The binder covers a surface of Anapc10 from Apansporoblastina made up of the target's N-terminal strand, a neighbouring helix and its C-terminal tail. It is a 63-residue minibinder that lays its third strand alongside that target strand and reaches the surroundings with a helix and two more strands. All structures and binding effects described here, however plausible, are computed predictions and have not been measured.

Target sequence: MIEFQLSSSKRGYGLKELLLEDLKEYWSSDAVLPHRITILFNKKEFIYSIELYLSFSKDESYTPENVNWYFNGVERSVNLTEPEGWTAFMICDKTAKIDLVITGNHTDGKDSHVRNLRIKKSPEEIFYF

Starting design: MRFEDMPPPSENERRAQEENRRRGVPPDAEVRRERIRLRGREYLLYEVHIPGERVIRFFLAPA

Co-folded model of the target and the binder:
């Protein structure tokens, strides 16, 4: 069993929509920045990366720009430039908890859209929940 | 529906609901349960709203 936490979501745009393989579906926050996704495993797992499907062409000001992520007391940051497709947030460690925090969107947008999330055990192997 | 009122119609649902309690889901949490299919596998998804908390907790368990 895996636990996810979302800092907020619009009804009908929550975790199910984030995990469904249909890229017309997405998670939408419903609050002010920052927005957070937390992943909690039952035990420490070796995680290669967390990957988000982002689409600046579809989501414009709802597209994440500034992202921090945290695991095992480590903090990492990235600034994204008009992302289109899978964006990888590297872990490469054994962890029981990962936080991804959207601290800013493109063009000063408030709410964020994320169209898919996947967890990788290696460059080629997807973690099945 | 409140978590304490949730019926466990299968063994997997019973296990998932026991684990939700161990992870601190209170009896008065508002819970939705649905069956979803992800990458060819079936799961139980629990969406949990705890009174007084803005964060939404979700538990994904084998169906």
């Amino acid at each position: 069993m895996i636990e996810f936490q979302l800092s907020s979501s619009k009804r009908g745009y929550g975790l199910k929509e984030l995990l469904l393989e249909d890229l017309k579906e997405y998670w939408s926050s419903d609050a002010v920045l920052p927005h957070r996704i937390t992943i909690l495993f039952n035990k420490k797992e070796f995680i290669y990366s967390i990957e988000l499907y982002l689409s600046f062409s579809k989501d414009e000001s709802y597209t994440p720009e500034n992202v921090n992520w945290y695991f095992n007391g480590v903090e990492r940051s990235v600034n994204l430039t008009e992302p289109e497709g899978w964006t990888a947030f590297m872990i490469c460690d054994k962890t029981a908890k990962i936080d991804l925090v959207i601290t800013g969107n493109h063009t000063d947008g408030k709410d964020s859209h994320v169209r898919n999330l996947r967890i990788k055990k290696s460059p080629e192997e997807i973690f099945y929940f | 529906m409140r978590f304490e009122d949730m019926p466990p119609p299968s063994e997997n649902e019973r296990r998932a609901q026991e684990e939700n309690r161990r992870r601190g889901v209170p009896p008065d949490a508002e819970v939705r349960r649905e069956r979803i299919r992800l990458r060819g596998r079936e799961y139980l998804l629990y969406e949990v709203h705890i009174p007084g908390e803005r964060v939404i907790r979700f538990f994904l368990a084998p169906a």

Binder I56, F58 and L60 make backbone hydrogen bonds with target L6, F4 and I2, respectively. Each round places substitutions in the current lead, initially the starting design, and is judged against it.

## Round 1: E34K/F58W/L60F

The E34K/F58W/L60F variant is predicted to bind far less strongly than the current lead. Binder E34 forms a salt bridge with target K16, which a lysine cannot do. On strand 3, W58 loses the contact with target L6, while F60 adds target L15 and L19. Both keep their backbone hydrogen bonds, but binder I56 and A61 lose contacts on either side. Crowding by two larger rings or the charge reversal could be responsible.

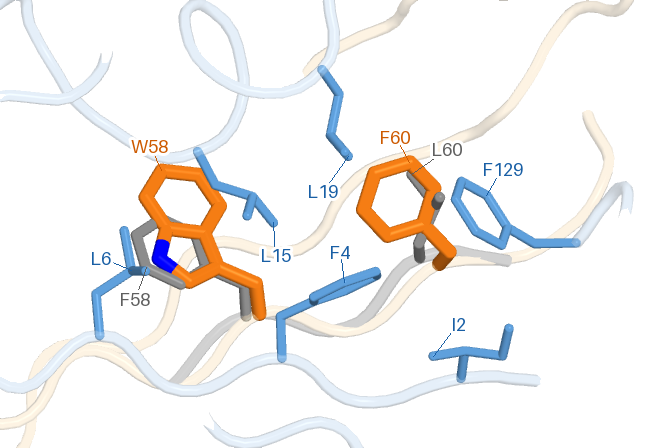
L60F and F58W near target F4, L15 and L19, with old side chains in gray, new ones in orange and target residues in blue. In every panel, a dashed line is a polar contact in that particular model; the text counts only contacts that most of the models share.

## Round 2: E19Y/R39I/L60F

E19Y/R39I/L60F appears highly detrimental to predicted binding. In the binder's helix, Y19 touches target M1 as the glutamate does. In the loop, replacing R39 removes a salt bridge and a backbone hydrogen bond to target E21, leaving I39 against target Y128 alone. Binder F60 again reaches more hydrophobic residues, but here loses its backbone bond to target I2. The extra contacts do not seem to repay the polar losses.

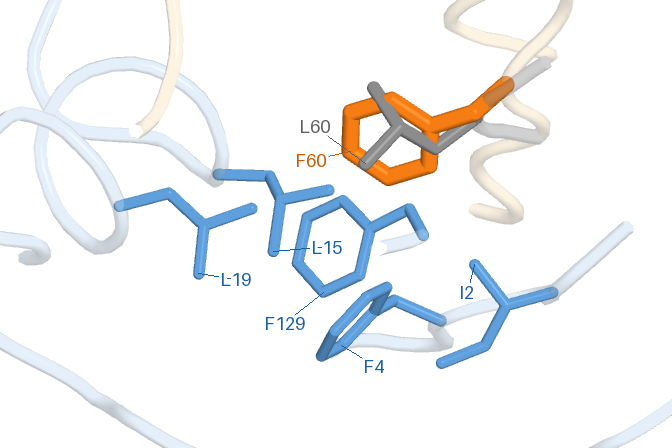
L60F among target I2, F4, L15, L19 and F129.

## Round 3: R23M/F59K/L60D

R23M/F59K/L60D is strongly unfavorable for modelled binding. The variant cannot be placed reliably on the target, so its contacts are unknown. The substitutions remove binder R23's polar links to target E3 and N42, and put charges where binder F59 meets target M1 and E3 and binder L60 meets target F4 and F129. Burying an aspartate between aromatic rings is a plausible cost.

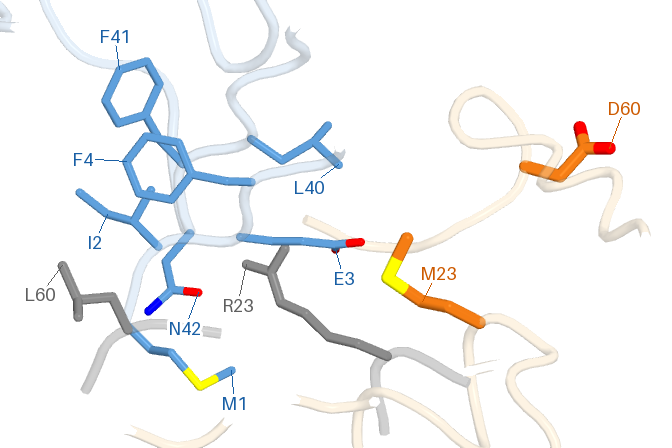
R23M and L60D, with the variant laid onto the earlier design's pose, near target I2, E3, F4 and N42.

## Round 4: R41K/I56M/A61N

It seems from the prediction that R41K/I56M/A61N binds less strongly than the current lead. Binder K41 only grazes target Y128, against which the arginine rests. M56 keeps the backbone bond to target L6 but loses target S8 and S9, while N61 stays on target M1. Thinner packing at two sites may explain the decline.

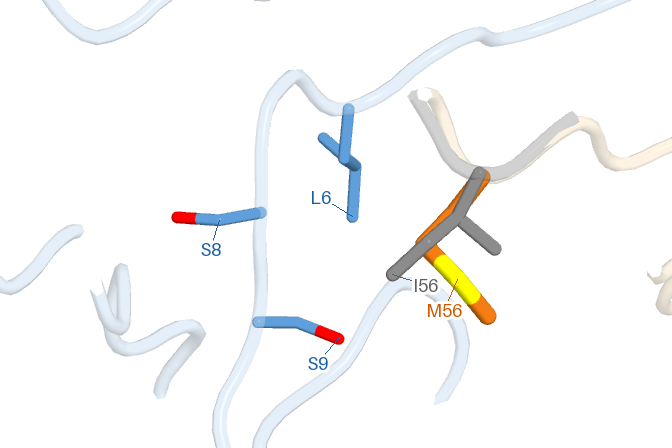
I56M beside target L6, S8 and S9.

## Round 5: L38Y/V55W/F58V

L38Y/V55W/F58V appears very damaging to computed binding. Binder Y38 gives up target L20 and gains a hydrogen bond to the backbone of target L117. W55 moves from target Q5 to target L6, S7 and R36. The small V58 retains its backbone bond, but its side chain touches only target L15, losing F4 and L6. This loss of hydrophobic cover may matter, as may binder R39 now lying near the like-charged target R118.

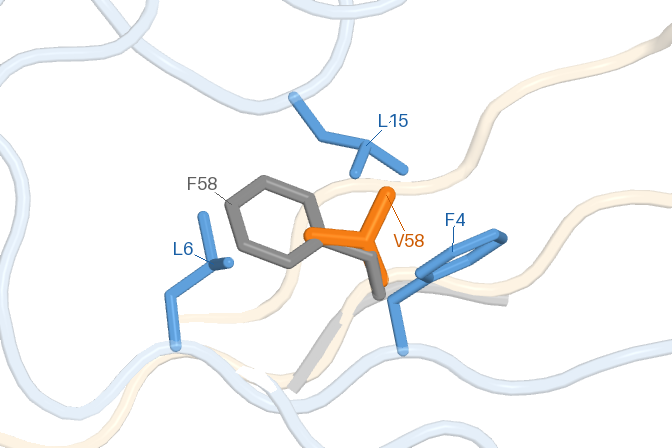
F58V with target F4, L6 and L15.

## Round 6: R23L

R23L is favorable for predicted binding and becomes the current lead. This helix position trades a salt bridge with target E3 and a hydrogen bond to target N42 for nonpolar contact with target M1. Binder E19 loses target M1, and binder V55 loses target Q5. Leucine is a reasonable partner for methionine, but the contacts alone do not explain the gain.

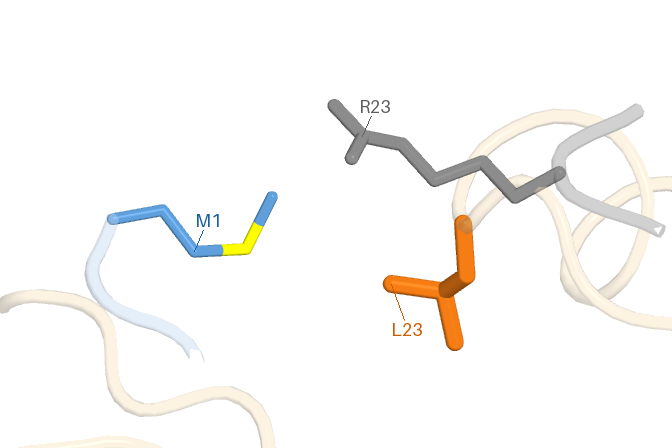
R23L beside target M1, with the old binder laid onto the new pose.

## Round 7: L60D

The L60D variant is expected to bind far less strongly than the current lead. Binder L60 sits against target F4 and F129, and with aspartate there the complex has no dependable predicted arrangement. The site probably cannot compensate for stripping water from a carboxylate. This substitution alone could account for the result of round 3.

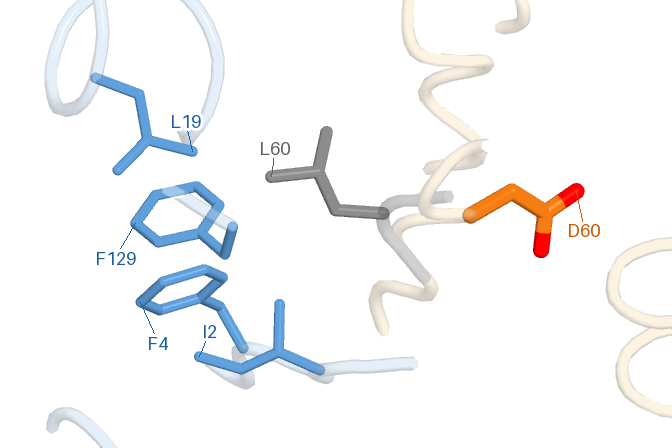
L60D with target I2, F4, L19 and F129.

## Round 8: R57E

R57E appears severely detrimental to modelled binding. Binder R57, on strand 3, forms a salt bridge with target E3 and lies against target Q5. Glutamate loses both and sets a negative charge beside target E3, while binder L23 and I56 also lose side-chain contacts. Turning attraction into repulsion is the likely cause, especially as this lead lacks the other bridge to target E3, from binder R23.

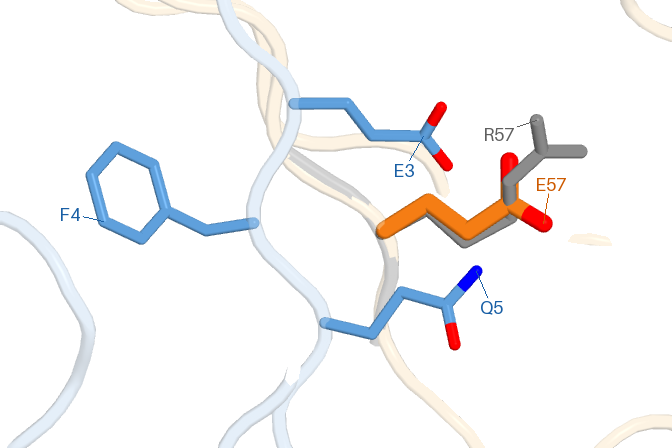
R57E across from target E3, F4 and Q5.

## Round 9: L45W/R54H/I56Q

L45W/R54H/I56Q is unfavorable for computed binding. On strand 2, W45 adds target L15 to the existing contact with target K16, and loop position 54 stays peripheral. Q56 exchanges packing against target S8 and S9 for a hydrogen bond to S9. Binder R39 gains several hydrogen bonds, while binder E34, L38 and R39 each lose some packing. These mixed changes point to no single cause.

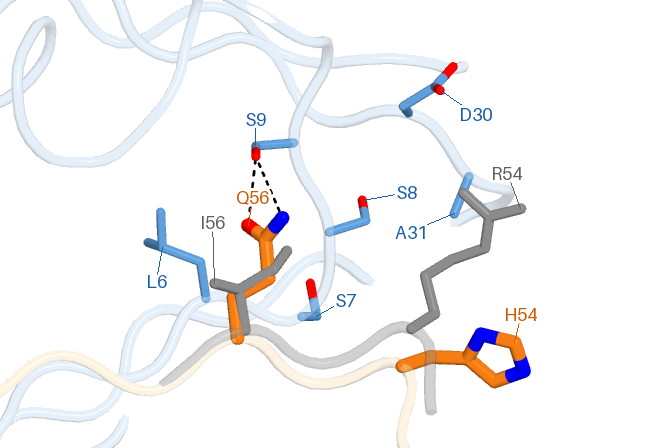
I56Q and R54H near target L6, S7, S8 and S9.

## Round 10: R54P

It seems that the R54P variant binds about as strongly as the current lead in the prediction. Both arginine and proline merely brush the target around L6 to S8, so there is probably little to lose at this loop position. The lead stays unchanged.

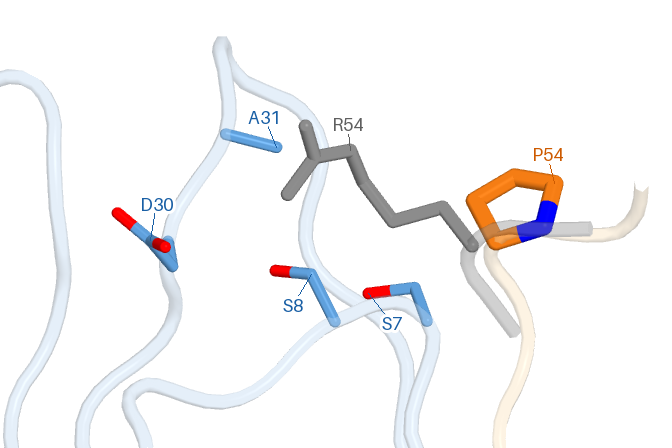
R54P near target S7, S8, D30 and A31.

## Round 11: R32K/F58L/L60V

R32K/F58L/L60V appears highly detrimental to predicted binding. Neither residue at binder position 32 holds a lasting contact here. L58 loses side-chain contact with target F4, while V60 keeps the leucine's partners, and both backbone bonds survive. Two smaller side chains may underfill the space around target F4, although their shares cannot be separated.

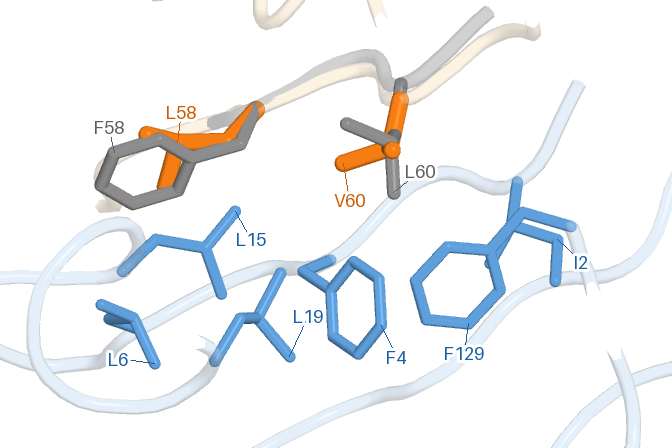
F58L and L60V around target F4, L6, L15 and F129.

## Round 12: N20M/L23R/R54P

N20M/L23R/R54P is favorable for modelled binding, and all three substitutions pass into the current lead. The restored R23 recovers its links to target E3 and N42 while also touching target M1, as the leucine does. Binder M20 just reaches target M1, and binder E19 regains contact with it. P54 remains marginal. The helix may benefit from combining polar and nonpolar contacts, but no one substitution can be credited.

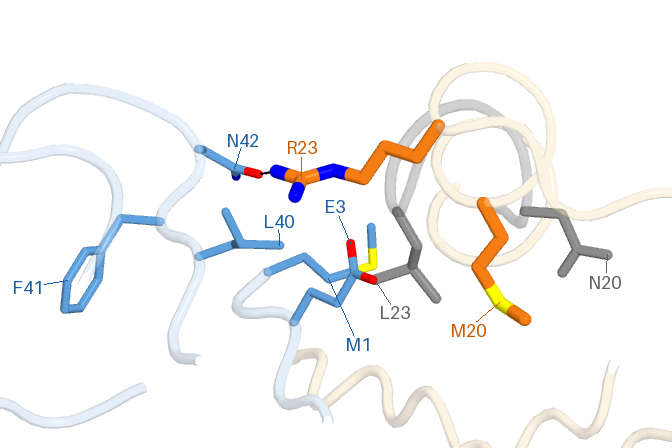
L23R and N20M near target M1, E3 and N42, with the old binder laid onto the new pose.

## Round 13: R41I

The R41I variant is predicted to bind about as strongly as the current lead and is not kept. Isoleucine rests against target Y128 just as arginine does. This strand 2 position therefore seems to supply packing, with no need for a positive charge.

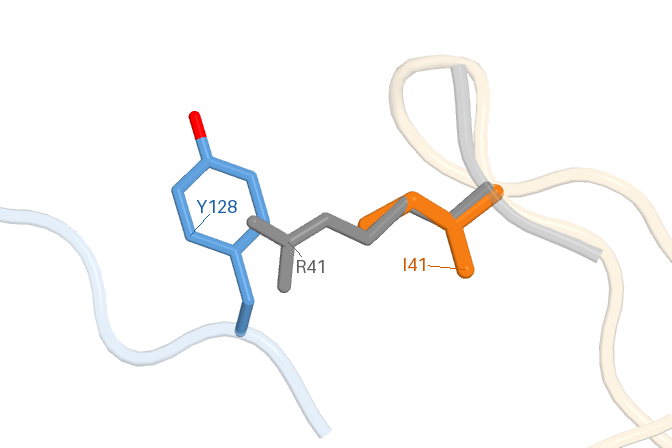
R41I against target Y128.

## Round 14: L60M

L60M appears inconsequential for computed binding, so the lead retains leucine. Methionine preserves the backbone bond and the contacts with target F4 and F129, and adds side-chain contact with target I2 and L19. Binder R23 and A61 lose target M1. A flexible hydrophobic side chain of similar size seems to fit, without a net gain.

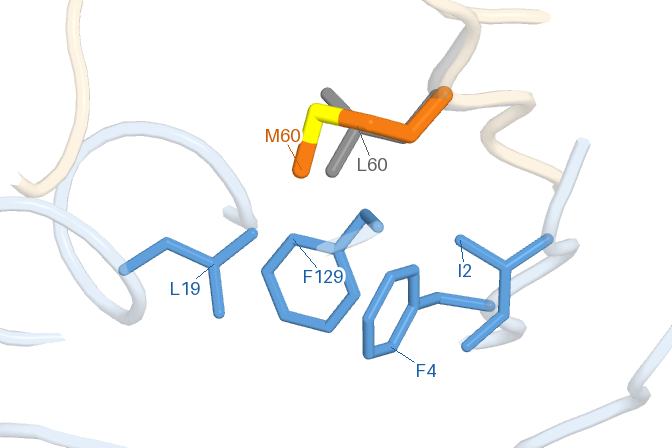
L60M among target I2, F4, L19 and F129.

## Round 15: E19Q/L38Q/A61M

E19Q/L38Q/A61M is unfavorable for predicted binding. Binder Q19 adds a hydrogen bond to target N42, while M61 loses the alanine's contact with target M1. On strand 1, Q38 still touches target F129 but trades packing against target L19 and L20 for a hydrogen bond to the L19 backbone. A polar amide may be a poor exchange on this leucine-rich patch.

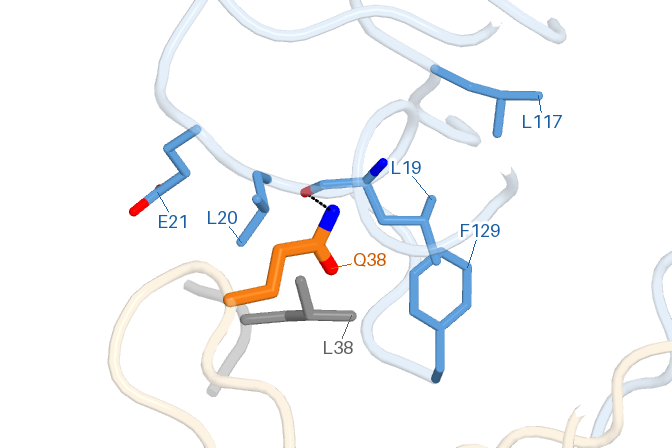
L38Q near target L19, L20 and F129.

## Round 16: R37Y/I56Y/F59V

The R37Y/I56Y/F59V variant seems, by prediction, to bind less strongly than the current lead. Binder position 37 stays at the fringe of target L20, Y56 keeps its contacts with target L6, S8 and S9, and V59 still meets target M1 and E3. With these partners unchanged, the contacts leave the decline unexplained.

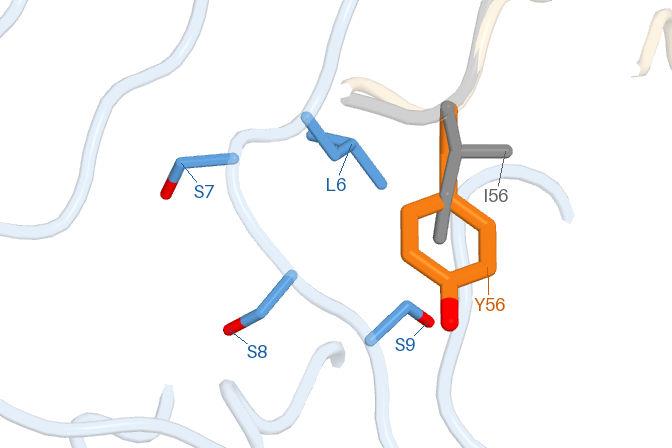
I56Y alongside target L6, S7, S8 and S9.

## Round 17: I36M/R41K/F59M

I36M/R41K/F59M appears detrimental to modelled binding. Binder M36 adds target L20 to its contact with target K16, and M59 keeps the phenylalanine's partners. K41 again makes only slight contact with target Y128, and binder R23, E34 and R39 lose some packing. Reduced cover of target Y128 would agree with rounds 4 and 13, but lysine is never tested alone.

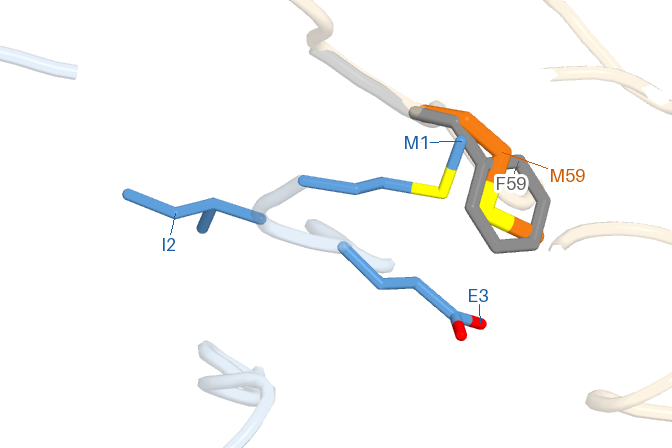
F59M beside target M1, I2 and E3.

## Round 18: F58Y

F58Y is neutral for predicted binding and is not carried forward. Tyrosine keeps the backbone bond to target F4 and the contacts with target F4, L6 and L15. The six-membered ring probably does the work, with the added hydroxyl tolerated.

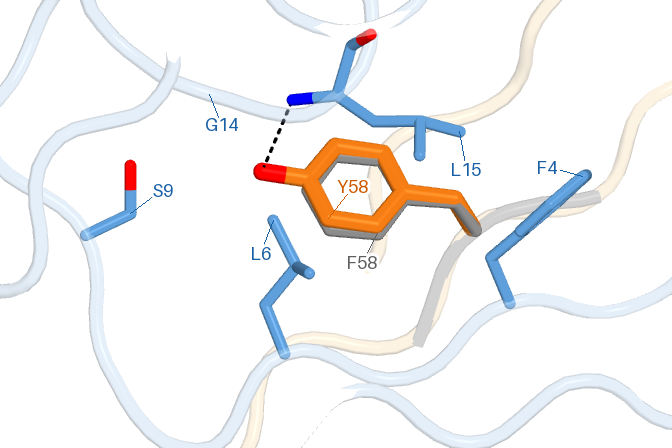
F58Y with target F4, L6 and L15.

## The resulting design

The best design comes from round 12 and is predicted to bind far more strongly than the start, with a confidently modelled interface. Because position 23 returns to arginine, it differs from the start only by N20M/R54P. Both positions are peripheral, and the contacts do not explain a gain of that size.

Final design: MRFEDMPPPSENERRAQEEMRRRGVPPDAEVRRERIRLRGREYLLYEVHIPGEPVIRFFLAPA

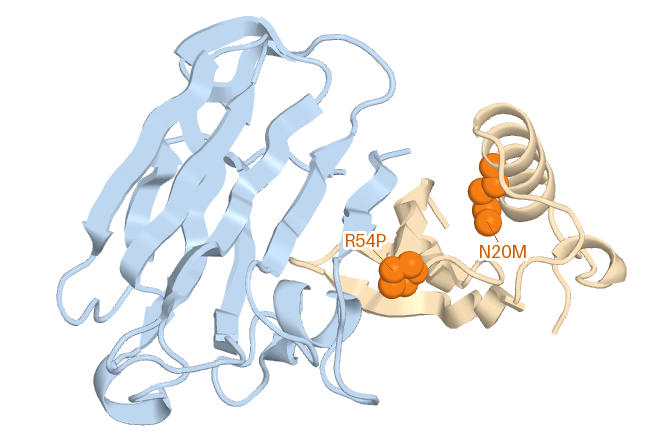
The final complex, with the target in pale blue, the binder in pale orange and the side chains that differ from the start as orange spheres.

## What this target asks of a binder

The predictions favor an intact strand pairing between binder positions 56, 58 and 60 and target L6, F4 and I2. Position 58 suits phenylalanine or tyrosine, and position 60 leucine or methionine. Tryptophan, leucine or valine at 58, and phenylalanine or valine at 60, occur only in much weaker predicted binders, though always with other substitutions. The clearest things to avoid are aspartate at 60 and glutamate at 57, where arginine complements target E3.

On the binder's helix, the best predicted arrangement has R23 reaching target M1, E3 and N42, with M20 nearby, although leucine at 23 also works. Position 41 accepts arginine or isoleucine against target Y128, and position 54 accepts arginine or proline.

With less certainty, since they are changed only in combinations, the predictions favor keeping binder L38 on target L19, L20 and F129, binder E34 opposite target K16, binder R39 by target E21, and binder I56 and F59 along the paired strand. Extra bulk or new hydrogen bonds that come at the expense of existing packing bring no predicted gain here.